# Nanobody substitutions against a DUF2835 domain

The target is a DUF2835 domain-containing protein from a Gammaproteobacteria bacterium.

Target sequence: MANKTYIFALDIDAEAYRRLYAGQVKDVLARATNGQNVRFPASALRCFVSHDGVQGVFEIEVSDDNRLLELRRKNHL

Starting nanobody, numbered sequentially along the chain: QVQLQESGGGLVQAGGSLRLSCAASGRTLSNYAIGWFRQAPGKEREFVAAIIWSGGDTYDADSVKGRFAISRDNAKNTVYLQMNSLKPEDTAVYYCAALNKYLDPTSPGGYAYWGQGTQVTVSS

Here is the predicted structure of the unmutated complex.
């Protein structure tokens, strides 16, 4: 079974990211380009955070049983 | 910053209808969802409904599905909660709130901006 990838945009401002980081909301919800919704843990965004939050176009790779394998920034907006 | 003000609460008999309004100001809502929550005395704040501003997608709690409808008016920067077939169990303070549209709209912890609340009382 092949891994799956999804592409989506994020524009999470610093205030929203602090609430995710503080554990008040554990998951990010994004709509992929293929129309599917993707839910993943906020911790996956940690290395992409700036003082303005998280912005960009991202690609998420998951296993065929939907385990998160990798999150990559494709474009910086 | 987003600032929110609820209105439209009041006393209504069971089976009646009421429309709540949530007027937003401060910045454009295109990156936000607006949600309604309610809190009865002695109970936790409960998700009621939410709308993603830019796309118009809506979410309803099972307890209000088919009875309440959320909508928006872009020109007035206002979200409405139409409440029909009201029951005494719907009695609560109703709050509108705003969050980044990429956060789960059913979770109150993600909402950064809250109104002051409006009381809805449904009598038997």
């Amino acid at each position: 079974m092949a891994n799956k990838t999804y592409i989506f945009a994020l524009d999470i401002d610093a205030e929203a990211y602090r609430r995710l980081y503080a554990g008040q909301v554990k998951d990010v919800l994004a709509r992929a380009t293929n129309g599917q919704n993707v839910r993943f843990p906020a911790s996956a965004l940690r290395c992409f955070v700036s003082h303005d939050g998280v912005q960009g176009v991202f690609e998420i790779e998951v296993s065929d049983d939907n385990r998160l394998l990798e999150l990559r920034r494709k474009n910086h907006l | 910053q987003v600032q929110l003000q609820e209105s439209g609460g009041g006393l209504v008999q069971a089976g009646g209808s009421l429309r709540l309004s949530c007027a937003a100001s401060g910045r454009t809502l295109s990156n936000y969802a607006i949600g309604w929550f309610r809190q009865a005395p002695g109970k936790e704040r409960e998700f009621v409904a939410a709308i993603i501003w830019s796309g118009g997608d809506t979410y309803d709690a099972d307890s209000v599905k088919g009875r309440f409808a959320i909508s928006r008016d872009n020109a007035k920067n206002t979200v409405y909660l139409q409440m029909n077939s009201l029951k005494p169990e719907d009695t609560a303070v109703y709050y509108c709130a705003a969050l980044n549209k990429y956060l789960d709209p059913t979770s109150p912890g993600g909402y950064a901006y809250w109104g002051q609340g409006t009381q809805v009382t449904v009598s038997s």

All structures and binding outcomes here are computer predictions, and none has been measured.

## Step 1: L103I

If L103I is introduced into the binder's CDR3, the predicted verdict for binding is essentially no change. Isoleucine keeps the size and hydrophobicity of leucine but moves the branch closer to the backbone. Neither version settles into a reliable position on the target, so there are no contacts to compare. The starting design remains the running best.

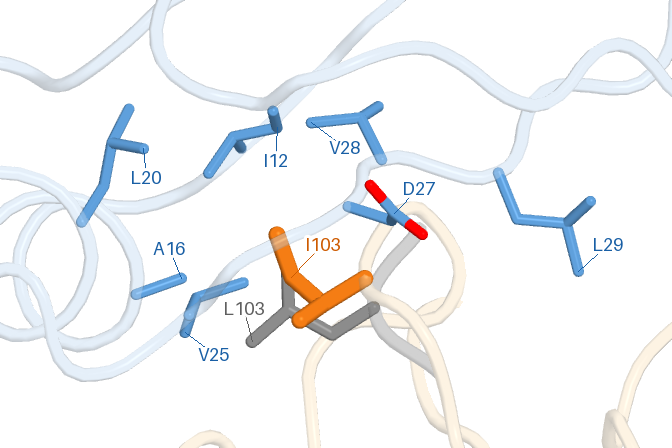
L103I near target Ala16, Leu20 and Val25, with the old side chain in gray, the new one in orange and target residues in blue. Throughout, dashed lines are the polar contacts of just the one model drawn; the description keeps to bonds found in a majority of the models.

## Step 2: G110I

G110I, also in CDR3, is likely to be detrimental to binding relative to the running best. A branched side chain adds bulk and restricts a backbone that glycine leaves flexible, which may hinder the loop. The binder's placement is uncertain before and after, so contacts cannot confirm this. Gly110 stays.

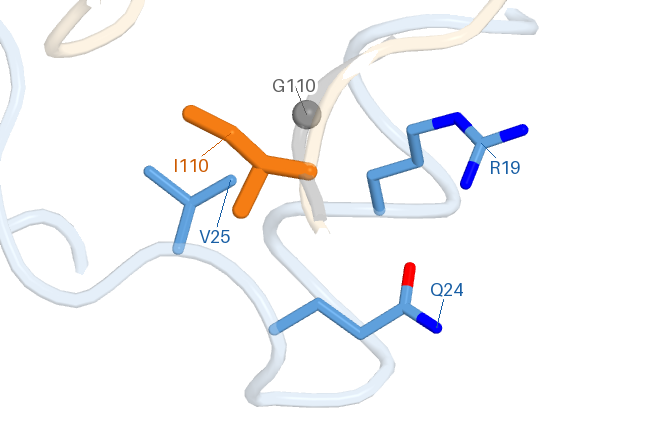
G110I with target Arg19, Gln24 and Val25.

## Step 3: Y102P

Variant Y102P, modelled against the target, shows a loss in predicted affinity. Proline removes an aromatic ring from CDR3, stiffens the backbone and leaves no amide hydrogen to donate. With neither design docking convincingly, it is unclear which change matters. The substitution is dropped.

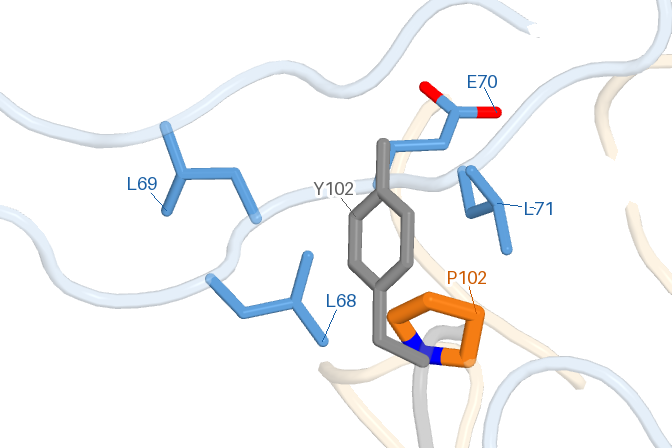
Y102P, with the old binder overlaid on the new pose, near target Leu68, Leu69, Glu70 and Leu71.

## Step 4: G55D

If G55D is introduced into CDR2, binding is predicted to improve. The glycine version has no dependable pose, whereas the variant docks with binder Asp55 just reaching Arg31 on a target strand. The contact is marginal, but attraction between the carboxylate and the positive arginine may help orient the binder. G55D is carried forward into the running best.

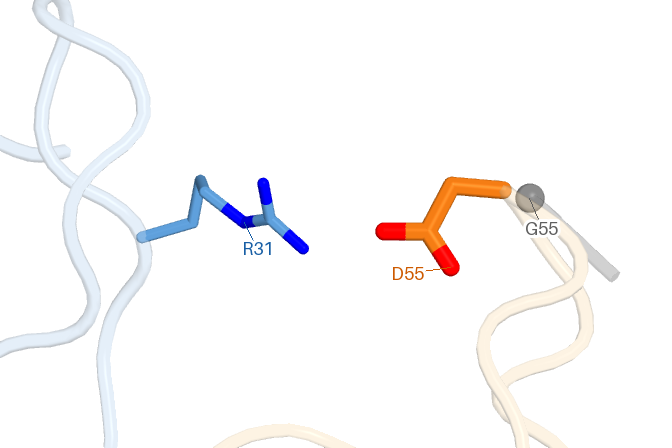
G55D beside target Arg31.

## Step 5: Y111R

Y111R is likely to be strongly detrimental to binding relative to the running best. Tyr111 in the binder's CDR3 grazes Arg19 on a target helix, and with arginine in its place the model no longer finds a reliable docking. Repulsion between neighbouring positive charges is a plausible cause. Tyr111 is retained.

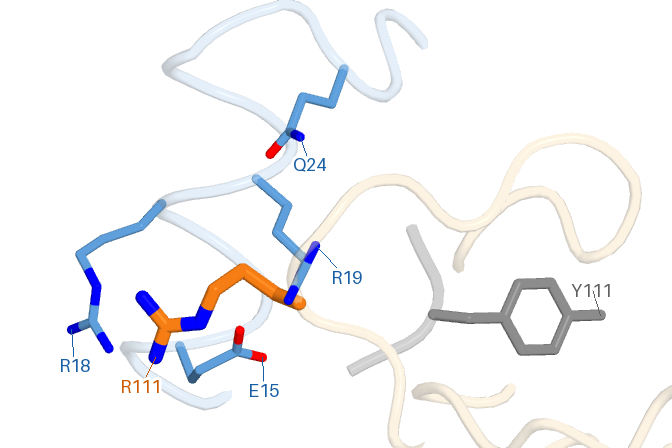
Y111R, with the variant overlaid on the earlier design's pose, near target Glu15, Arg18, Arg19 and Gln24.

## Step 6: N100G

Variant N100G comes out with a loss in predicted affinity. In CDR3, the side chain of binder Asn100 hydrogen-bonds to the backbone of target Asp11 and rests against target Ala16. Glycine has no side chain to do either job, and the pose becomes uncertain. This suggests that the asparagine helps anchor the loop, and it stays.

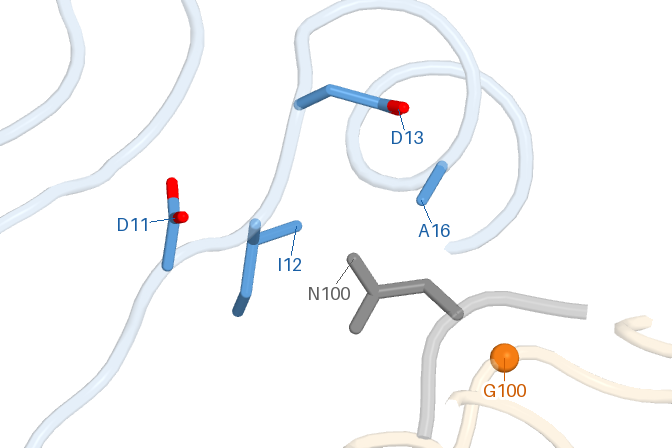
N100G with target Asp11, Ile12, Asp13 and Ala16.

## Step 7: G110Y

If G110Y is introduced, the predicted verdict is a large impairment of binding. Binder Gly110 lies at the fringe of target Arg19 and Val25, and the tyrosine variant has no trustworthy placement. Taken with the isoleucine in step 2, this suggests that the position has little room for bulk or needs glycine's backbone freedom. The running best is unchanged.

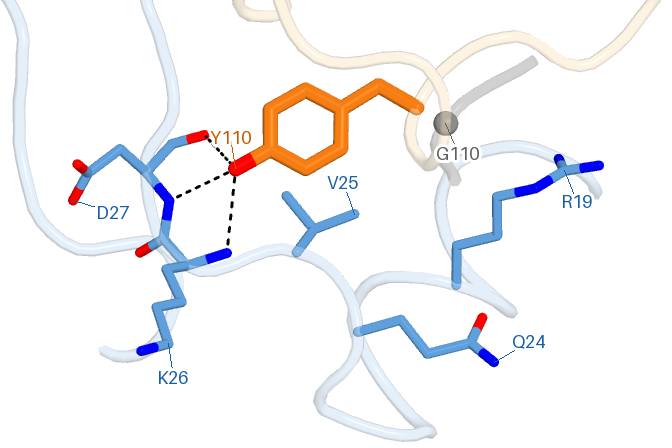
G110Y with target Arg19, Gln24, Val25, Lys26 and Asp27.

## Step 8: Y102F

Y102F is likely to be highly detrimental to binding relative to the running best. Binder Tyr102 lies against the target strand from Ala9 to Ile12 and against Ala30, while its backbone hydrogen-bonds to that of target Leu29. Phenylalanine lacks only the hydroxyl, yet the defined pose disappears. That hydroxyl has no evident bonding partner on the target, so the contacts do not explain the size of the loss. The substitution is not kept.

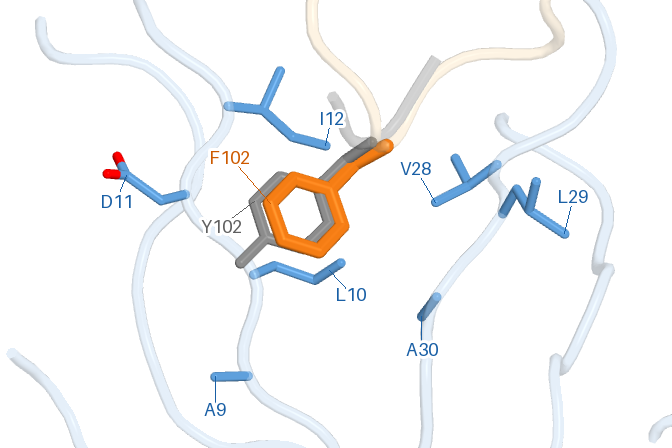
Y102F with target Ala9 to Ile12 and Val28 to Ala30.

## Step 9: Y102N

Variant Y102N, modelled against the target, shows a large gain in predicted affinity. Binder Asn102 gives up the tyrosine's packing against target Ala9, Asp11 and Ala30, but still touches Leu10 and Ile12 and keeps the main-chain pairing with Leu29. Its side chain now also hydrogen-bonds to the backbones of target Asp11 and Leu29.

A short amide can both donate and accept, which suits the exposed peptide groups of strand edges. Bridging these target strands appears to be worth more than covering them with a ring. Y102N joins G55D in the running best.

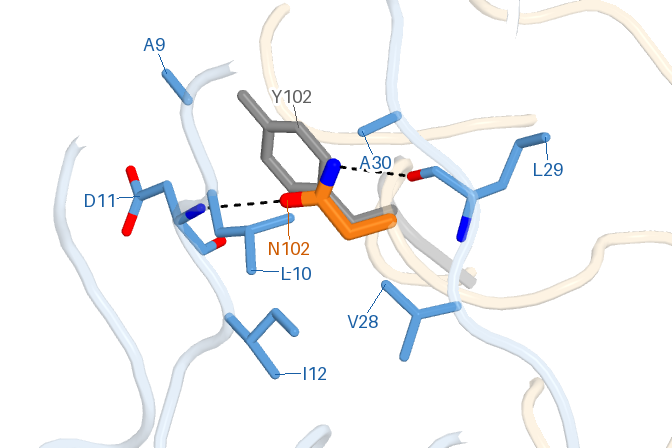
Y102N with target Leu10, Asp11, Ile12, Leu29 and their neighbours.

## Step 10: N102W

If N102W is introduced, binding is predicted to be severely impaired. The asparagine's links to the backbones of target Asp11 and Leu29 give way to a complex with no settled arrangement. The large indole probably cannot fit where the amide sits or reproduce its bonding. Asn102 stays.

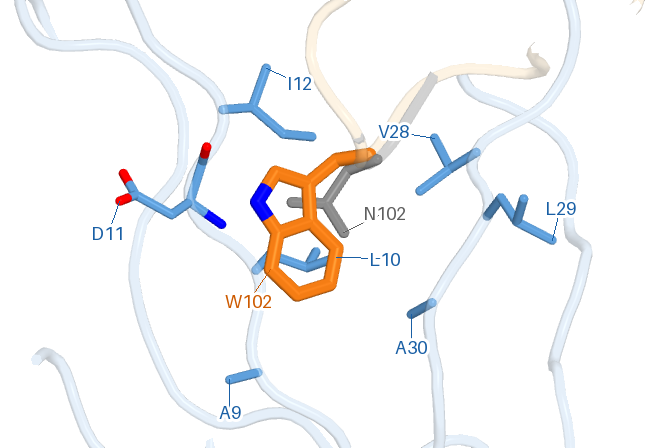
N102W, with the variant overlaid on the earlier design's pose, near target Ala9 to Ile12 and Val28 to Ala30.

## Step 11: Y111S

Y111S is likely to be about neutral for binding relative to the running best. Binder Tyr111 makes only glancing contact with target Arg19, while Ser111 hydrogen-bonds to that arginine through its backbone. The ring therefore seems dispensable, which supports the idea that step 5 suffers from the added charge more than from the missing tyrosine. The new bond brings no clear benefit, and Tyr111 remains.

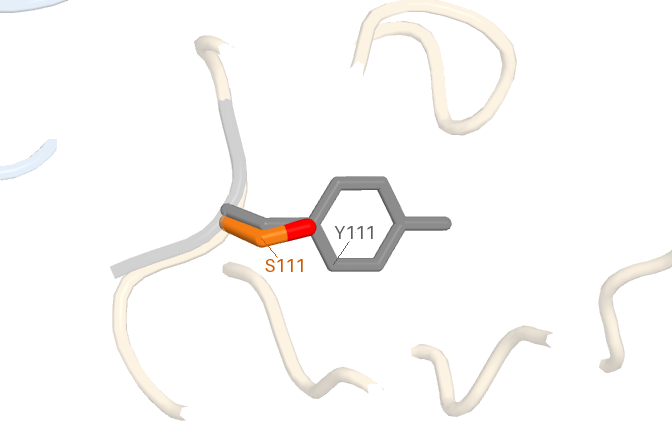
Y111S, with no target residue close enough to be drawn.

## Step 12: A112S

Variant A112S shows a gain in predicted affinity. Ala112 in the binder's CDR3 only brushes Glu15 and Arg19 on the target helix. Serine adds a hydroxyl that hydrogen-bonds to Glu15, and the backbone of binder Tyr111 gains a hydrogen bond to Arg19. A small donor suits an exposed carboxylate, and it may also settle this stretch of loop against the helix. A112S is carried forward alongside G55D and Y102N.

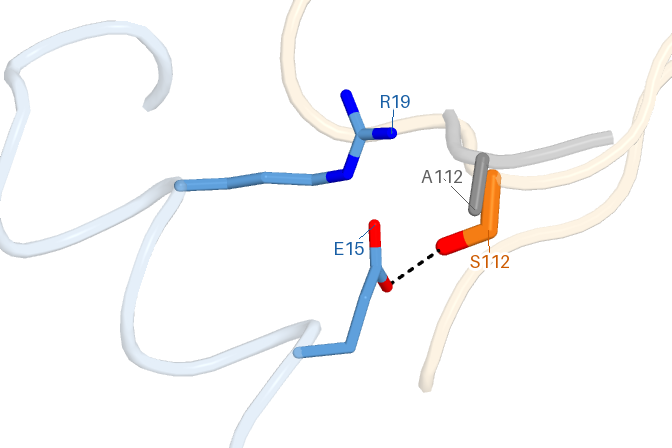
A112S with target Glu15 and Arg19.

## Step 13: N102Y

If N102Y is introduced, restoring the original residue, the predicted verdict is a large impairment. The tyrosine recovers its broad packing and keeps the main-chain pairing with target Leu29, but the side-chain bonds to the Asp11 and Leu29 backbones are gone.

Elsewhere, binder Asp57 loses its hydrogen bond to target Asn37, and binder Asp104 loses its backbone pairing with target Asp27. Separating those last two negative charges evidently does not compensate. The ring seems to shift how both CDR2 and CDR3 sit, and Asn102 is retained.

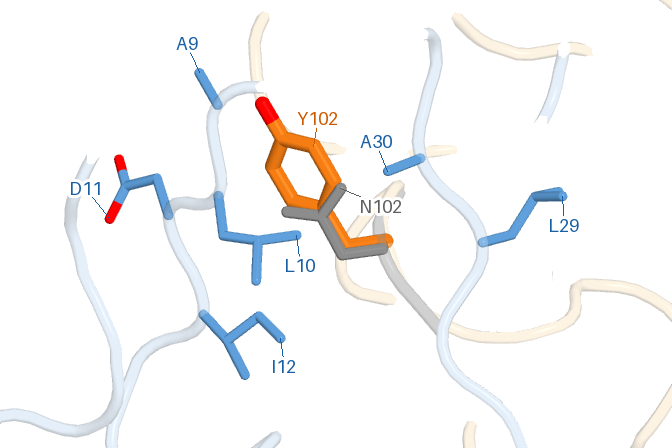
N102Y with target Ala9 to Ile12, Leu29 and Ala30.

## Step 14: I52M

I52M, in CDR2, is likely to be detrimental to binding relative to the running best. Binder Ile52 has no consistent contact with the target, and the longer methionine only just reaches target Leu29. Meanwhile, binder Asp57 loses its bond to target Asn37, and binder Asp104 loses both its packing and its backbone pairing with target Asp27. Isoleucine may support the loops from behind in a way that flexible methionine does not. Ile52 stays.

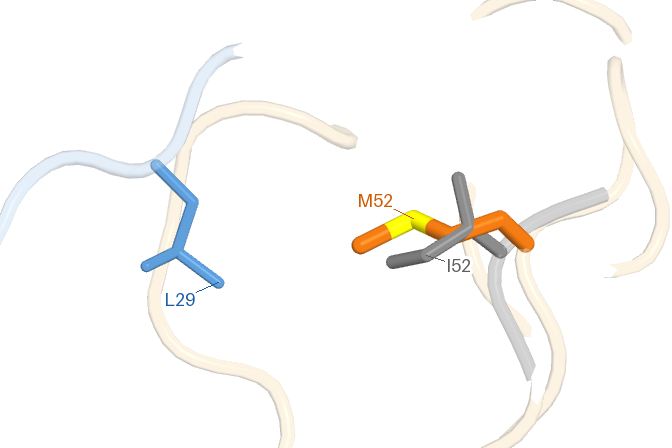
I52M beside target Leu29.

## Step 15: N102R

Variant N102R comes out with a large loss in predicted affinity. The bonds from binder Asn102 to the target strands are lost, and no credible pose replaces them. Arginine is a good donor, but its long, charged side chain probably overshoots the backbone groups that asparagine reaches. The running best is unchanged.

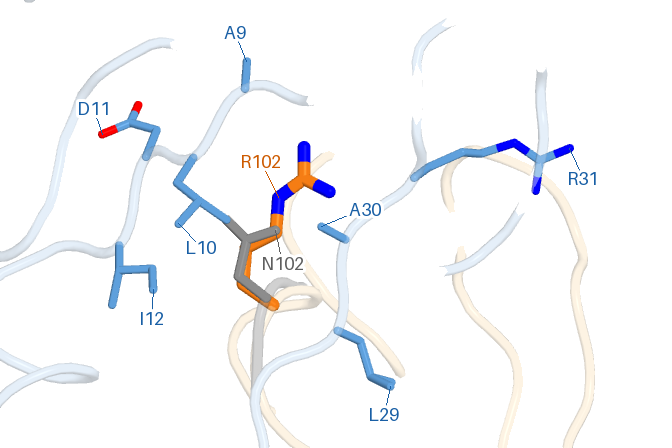
N102R with target Ala9 to Ile12 and Leu29 to Arg31.

## Step 16: N102V

If N102V is introduced, binding is predicted to fall sharply. Valine is close to asparagine in size, but its side chain cannot hydrogen-bond to the backbone of target Asp11 or Leu29, and the docking becomes unreliable. Compactness alone is apparently not enough here. Asn102 is kept.

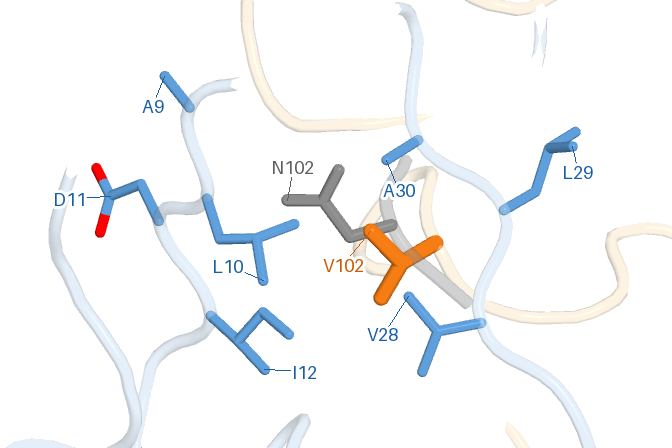
N102V with target Ala9 to Ile12 and Val28 to Ala30.

## Step 17: N100H

N100H is likely to be strongly detrimental to binding relative to the running best. Binder His100 keeps the hydrogen bond to the target Asp11 backbone and the contact with Ala16, and adds packing against Ile12. Binder Ser112 also gains a bond to target Arg19.

However, binder Asn31 in CDR1 and Asn102 both lose their bonds to the Asp11 backbone, and Asn31 no longer rests against that residue. The bulkier ring may crowd its neighbours out of a shared network. Asn100 stays.

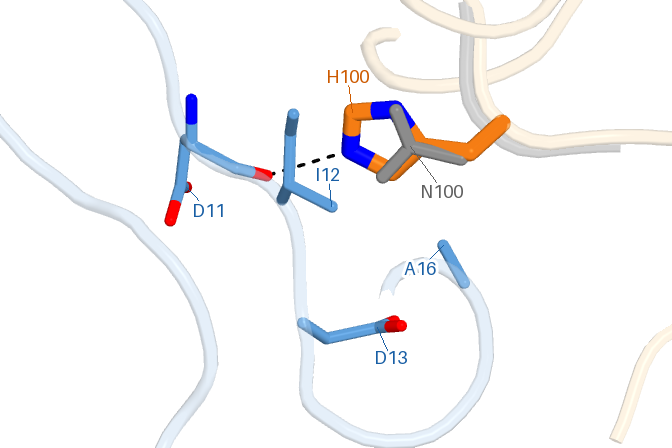
N100H with target Asp11, Ile12, Asp13 and Ala16.

## The final design

The best design overall carries G55D, Y102N and A112S. It is predicted to bind far better than the starting nanobody, and its interface is modelled with confidence.

Final sequence: QVQLQESGGGLVQAGGSLRLSCAASGRTLSNYAIGWFRQAPGKEREFVAAIIWSDGDTYDADSVKGRFAISRDNAKNTVYLQMNSLKPEDTAVYYCAALNKNLDPTSPGGYSYWGQGTQVTVSS

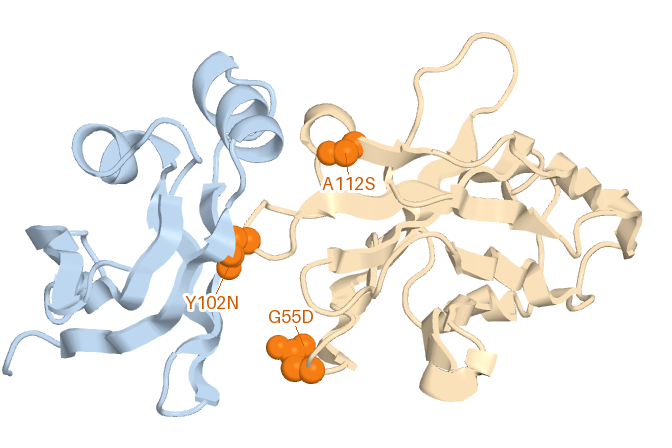
The whole final complex, with the target in pale blue, the binder in pale orange and the side chains that differ from the start as orange spheres.

## What this target wants from a binder

The predictions favor short polar side chains that meet the target's exposed backbone. Binder Asn31, Asn100 and Asn102 converge on the backbone of target Asp11, and Asn102 also bridges to Leu29. Asparagine is the clear preference at 102, and it does better than glycine or histidine at 100. Binder Asp104 extends the main-chain pairing to target Asp27, despite their like charges.

Acidic residues suit the target's strand arginines. In the final model, binder Asp55 and Asp57 form salt bridges with Arg31, Asp57 also bonds to Asn37, and Asp104 pairs with Arg39. Of these, only Asp55 is tested by a substitution.

Nonpolar contact comes from binder Leu103 against target Ala16, Leu20 and Val25, and from binder Tyr59 and Pro105 against target Leu29. Binder Ser107 also lies against Val25. Along the target helix, the predictions favor a small donor at binder position 112 for Glu15, while the backbones of binder Gly109 and Tyr111 engage Arg19.

The changes to avoid are aromatic, long or purely nonpolar residues at binder position 102, bulk at 110, arginine at 111 and methionine at 52. Extra contact at one position is a poor trade in these models when it costs hydrogen bonds to the target's strands.